Scientist: The target is ribonuclease P protein component 2 from Methanocorpusculaceae: MRPLPPTLRMNRRYILIEVMTDAQAPSQKELYQACASAVRDLFGDTGAAEIRPAVVWSDETYAVVRCSRGTEKKLTAALACVIKAGNLPANTVRFRTVKTSGTIRGAKAGIPCRDSPEGKSI

The starting binder is a nanobody: EVQLLESGGGLVQAGDSLRLSCAASGRTSYLKSMGWFRQAPGKEREFVAAIYRFSGVTYYADSVKGRFTISRDNAKNTVYLQMNSLKPEDTAIYYCAAGTKSRSVNVDPESNYKYWGQGTQVTVSS

Where do they meet?

Colleague: Numbering sequentially along each chain, the binder's CDR1 lies against target D59 to Y62, C113 and R114. CDR2 reaches target E18, M20 to D22 and T92 to R94, while CDR3 meets D22 to Q24. All structures and binding effects here are computed, not measured. Each variant is compared with the template, the best design so far.

Scientist: Binder S55, in CDR2, hydrogen-bonds to target D22 through both backbone and side chain. What is the expected effect of S55N?

Colleague: Essentially none is expected. Only the backbone bond survives, but the pose shifts, adding contacts from binder G26 to target D115 and binder S29 to target P112. These may offset the loss.

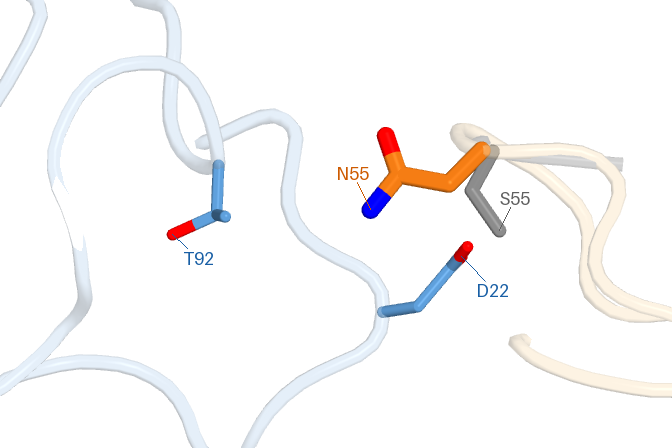
S55N near target D22 and T92, with the old binder laid onto the new pose, the old side chain gray, the new one orange and target residues blue. The close-ups each come from a single predicted structure, whose polar contacts are dashed; a bond that most other predictions lack is treated as absent in the text.

Scientist: Binder S29 hydrogen-bonds to target Y62, F54 nestles among target M20, T21 and T92 to R94, and R103 pairs its backbone with target D22's. Is S29G+F54S+R103H likely to harm binding?

Colleague: Yes, it is likely harmful, and no reliable pose emerges. Losing the phenyl ring's broad contact is a plausible cause, but the mutations cannot be separated here.

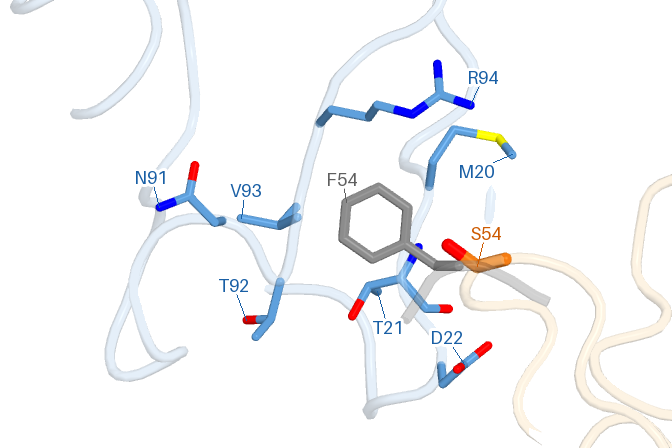
F54S with target M20 to D22 and N91 to R94.

Scientist: Binder Y30, in CDR1, lies along target D59 to Y62 and hydrogen-bonds to D59. Would Y30L be preferred over the template?

Colleague: No, the template is predicted to bind far better. The variant cannot be placed with confidence. Leucine is hydrophobic, but lacks the flat ring and hydroxyl that this stretch seems to need.

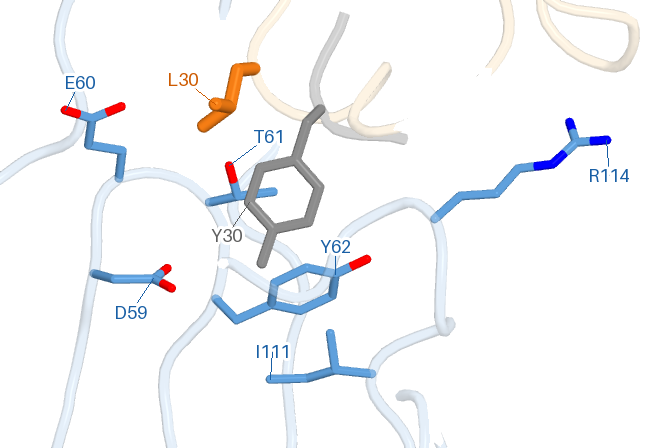
Y30L with target D59 to Y62, I111 and R114.

Scientist: Binder S102, in CDR3, rests against target A23 and Q24. How would you describe the impact of S102R?

Colleague: Negative, most likely. The pose becomes uncertain, perhaps because a long, charged side chain fits poorly so close to the target loop.

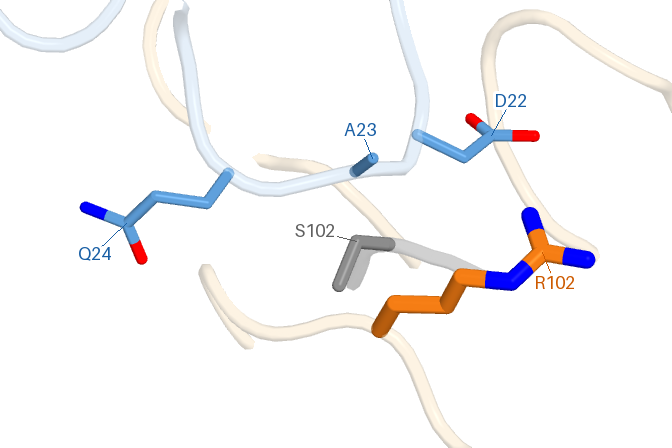
S102R beside target D22, A23 and Q24.

Scientist: Besides the contacts of binder Y30 and F54, binder R53 forms a salt bridge with target E18. What should we expect from Y30M+R53K+F54K?

Colleague: It is expected to diminish binding greatly, and no dependable arrangement is found. Both rings disappear together, so we cannot tell whether lysine could stand in for R53.

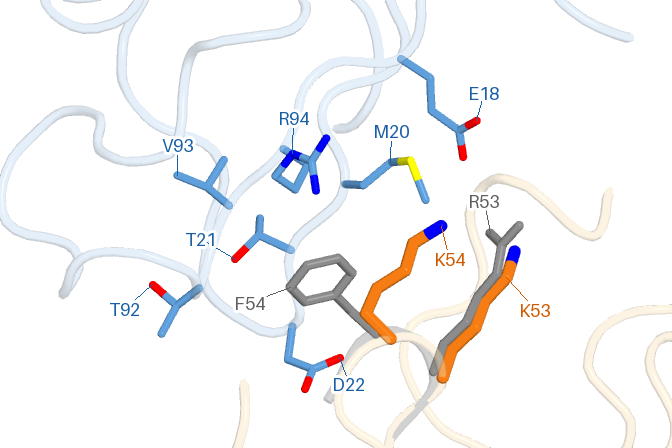
F54K and R53K laid onto the earlier pose, with target E18, M20 to D22 and T92 to R94.

Scientist: Is Y30E, replacing the ring along target D59 to Y62, likely to be harmful?

Colleague: Yes, likely very harmful, with no trustworthy pose. Glutamate gives up the ring and would bring negative charge near target D59 and E60, probably compounding the loss.

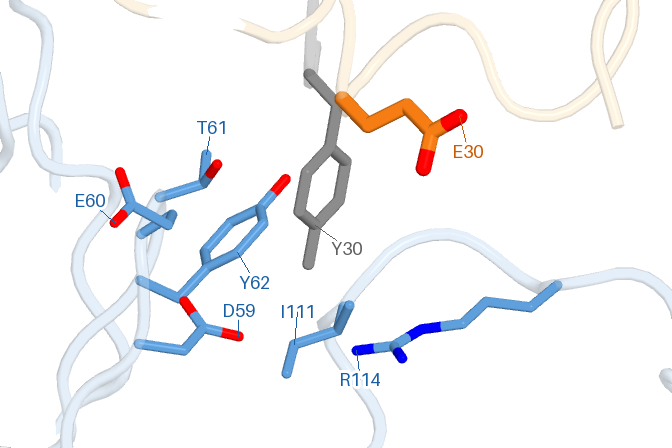
Y30E with target D59 to Y62, I111 and R114.

Scientist: Would S55D, changing the serine that bonds to target D22, be preferred?

Colleague: No, neither is predicted to bind better. Aspartate loses the side-chain bond and puts like charges together, yet still touches D22 and keeps the backbone bond, which may matter more.

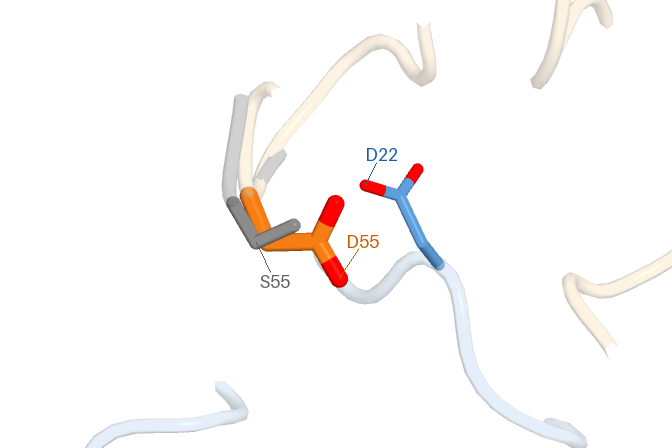
S55D beside target D22.

Scientist: And the impact of S55T, at that same contact with target D22?

Colleague: Negligible, most likely. Threonine preserves both backbone and hydroxyl bonds and leans against D22, but the extra contact apparently adds little.

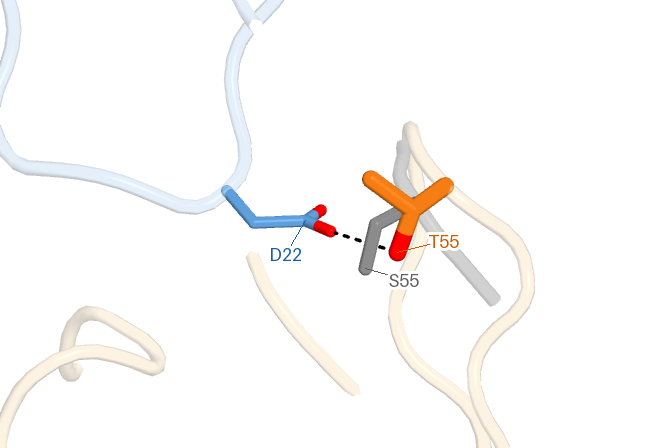
S55T beside target D22.

Scientist: What is expected if S55Y replaces that small D22 partner with a ring?

Colleague: No real effect on binding is expected. Tyrosine keeps the backbone bond, touches target D22 and T92, and hydrogen-bonds to target M20's backbone. The pose shifts, however, breaking the bonds from binder S29 to target Y62 and binder R103 to target D22. Gains and losses seem to cancel.

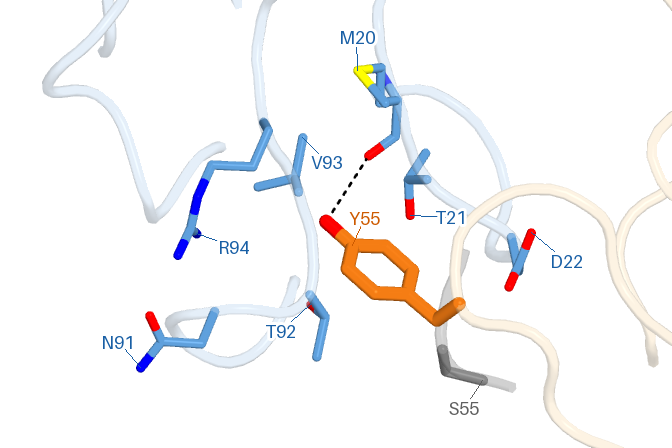
S55Y with target M20 to D22 and N91 to R94.

Scientist: Binder S29 touches target Y62 and hydrogen-bonds to it. Is S29R likely to hurt?

Colleague: Yes, it is likely harmful. Arginine contacts target I111 instead, the pose moves, and binder Y30 also loses touch with Y62. The side chain is probably too long for serine's place.

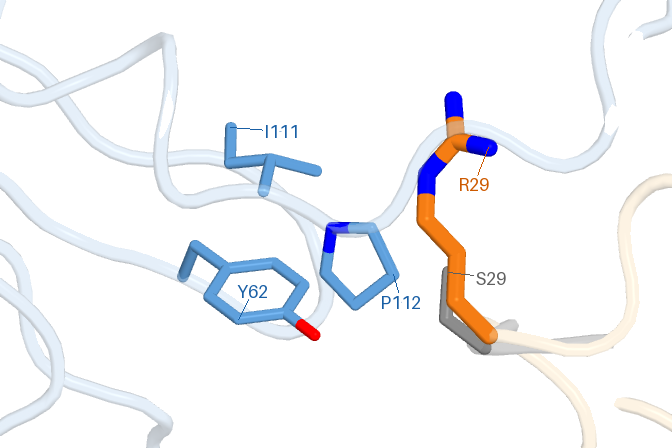
S29R with target Y62, I111 and P112, the old binder laid onto the new pose.

Scientist: Would S29T, at the same spot beside target Y62, be preferred over the template?

Colleague: Yes, it is predicted to bind better, and it becomes the template. Threonine retains the hydrogen bond and contact with Y62 while also reaching target E18. Its added methyl group plausibly fills space without displacing the hydroxyl.

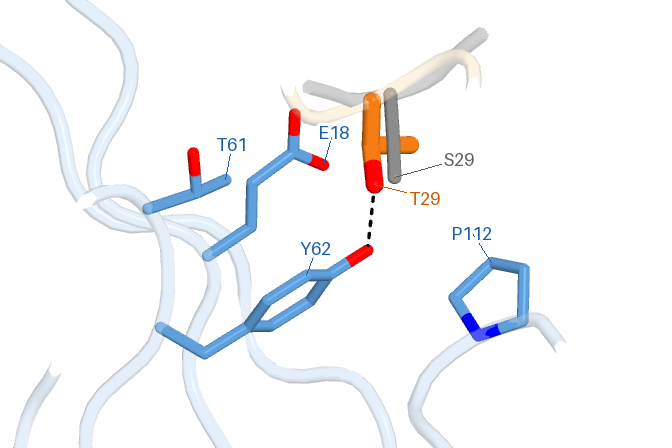
S29T with target E18, T61, Y62 and P112.

Scientist: In this template, binder Y30 touches target I111 as well as D59 to Y62. What is the impact of Y30T?

Colleague: Strongly negative, most likely, and the pose is no longer well defined. Threonine has a hydroxyl, but is presumably too short to reach D59 or cover the surface the ring does.

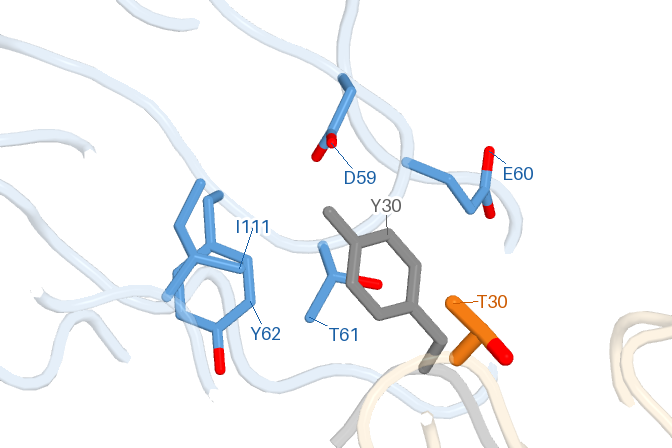
Y30T with target D59 to Y62 and I111.

Scientist: Binder L31 and V57 make no lasting target contact, while binder R103 now has a salt bridge to target D22 alongside its backbone bond. What is expected of L31V+V57A+R103Y?

Colleague: It is expected to enhance binding, and all three mutations enter the template. None of the new residues touches the target consistently, so contacts do not explain the gain, and no single mutation can be credited.

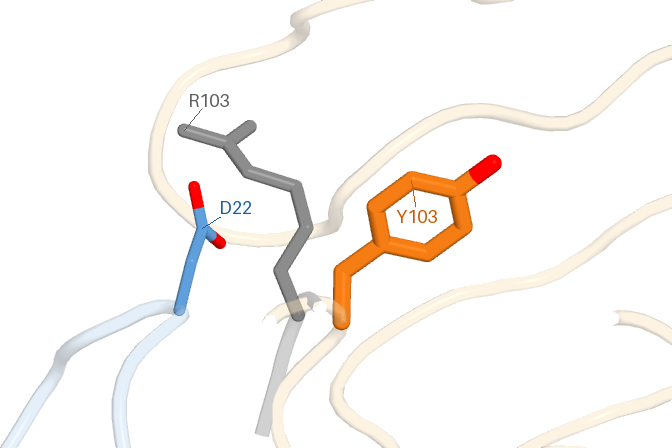
R103Y near target D22.

Scientist: Binder S102 now touches only target A23. Is S102P likely to be harmful?

Colleague: No, it is likely beneficial, and it is carried forward. Proline meets both target A23 and Q24, while binder Y103 settles against target D22 and restores the backbone bond. Compact and rigid, unlike arginine, proline may hold CDR3 in a suitable shape.

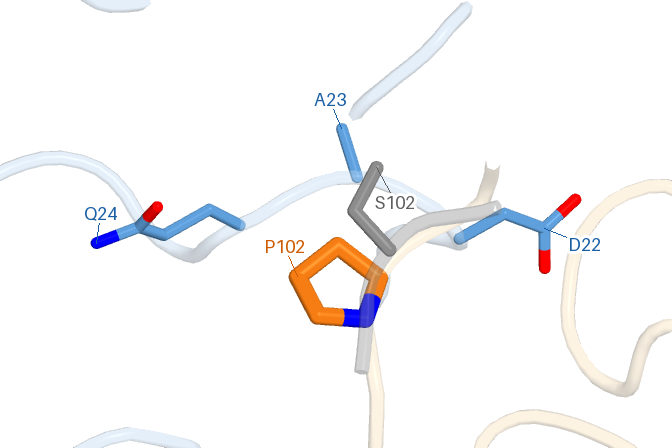
S102P beside target D22, A23 and Q24.

Scientist: Binder T28, in CDR1, has no persistent target contact. Would T28I be preferred?

Colleague: No, the two are predicted to bind about equally, so threonine stays. Isoleucine finds no steady partner either, which probably explains the indifference.

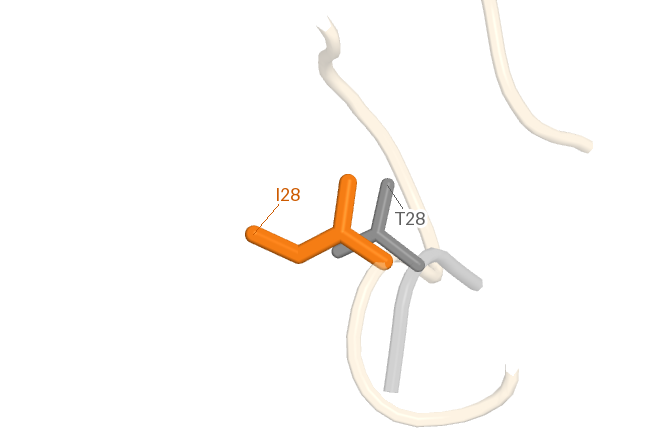
T28I, with no target residue close enough to draw.

Scientist: Binder G26, also in CDR1, makes no regular target contact in this template. How would you describe the impact of G26E?

Colleague: Very negative, most likely. Glutamate forms no stable contact, but its neighbours rearrange. Binder R27 loses a hydrogen bond to target P112's backbone, and binder Y30 lets go of target D59. New contacts from Y30 to target R114 and binder K32 to target E60 apparently fail to compensate.

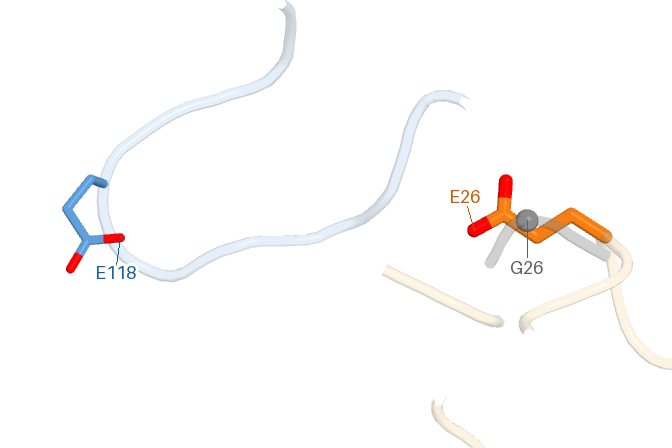
G26E near target E118.

Scientist: What is the expected effect of G26A at that same non-contacting position?

Colleague: It is expected to diminish binding greatly. Alanine stays clear of the target, and binder T29 loses contact with target E18, which seems too little to explain the drop. Since both a small neutral residue and a charged one fare badly, CDR1 may need a backbone conformation that glycine adopts most easily.

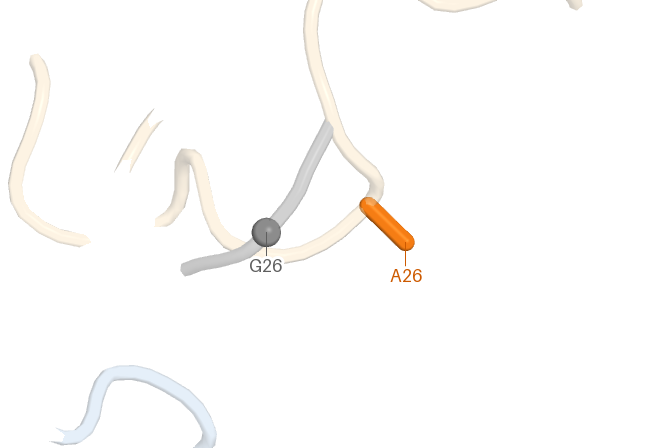
G26A, with the old binder laid onto the new pose and no target residue close enough to draw.

Scientist: Which design is best overall?

Colleague: The one carrying S29T+L31V+V57A+S102P+R103Y. It has a confidently modelled interface and is predicted to bind far better than the start.

Its sequence is: EVQLLESGGGLVQAGDSLRLSCAASGRTTYVKSMGWFRQAPGKEREFVAAIYRFSGATYYADSVKGRFTISRDNAKNTVYLQMNSLKPEDTAIYYCAAGTKPYSVNVDPESNYKYWGQGTQVTVSS

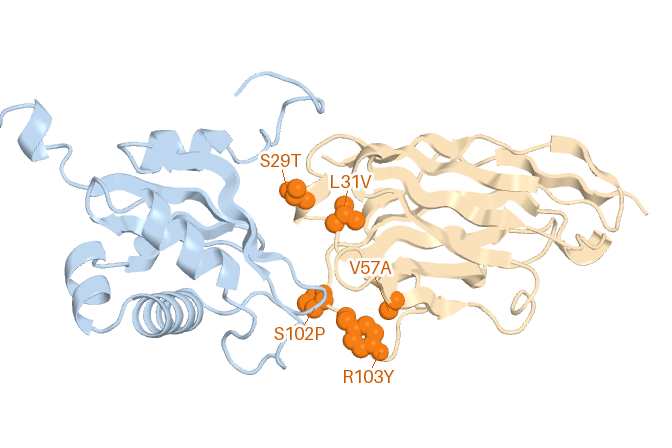
The final complex, with the target pale blue, the binder pale orange and side chains that differ from the start as orange spheres.

Scientist: So what does this target want from a binder?

Colleague: In CDR1, the predictions favor tyrosine at binder position 30, bonding to target D59 and lying against T61, Y62 and I111. Position 29 suits a small hydroxyl-bearing residue, preferably threonine, beside target Y62 and E18. Position 26 favors glycine, probably for loop shape.

Around target D22, they favor backbone hydrogen bonds from binder positions 54, 55 and 103, with a compact proline at 102 against target A23 and Q24. Binder F54's hydrophobic contact and R53's salt bridge to target E18 persist, though neither residue is changed alone. Binder R27, K32 and Y52 also contact the target but are untested. Position 55 tolerates varied side chains, and 28 accepts isoleucine.

The changes the predictions disfavor are arginine at binder position 29 or 102, giving up the tyrosine at 30, and adding a side chain at 26.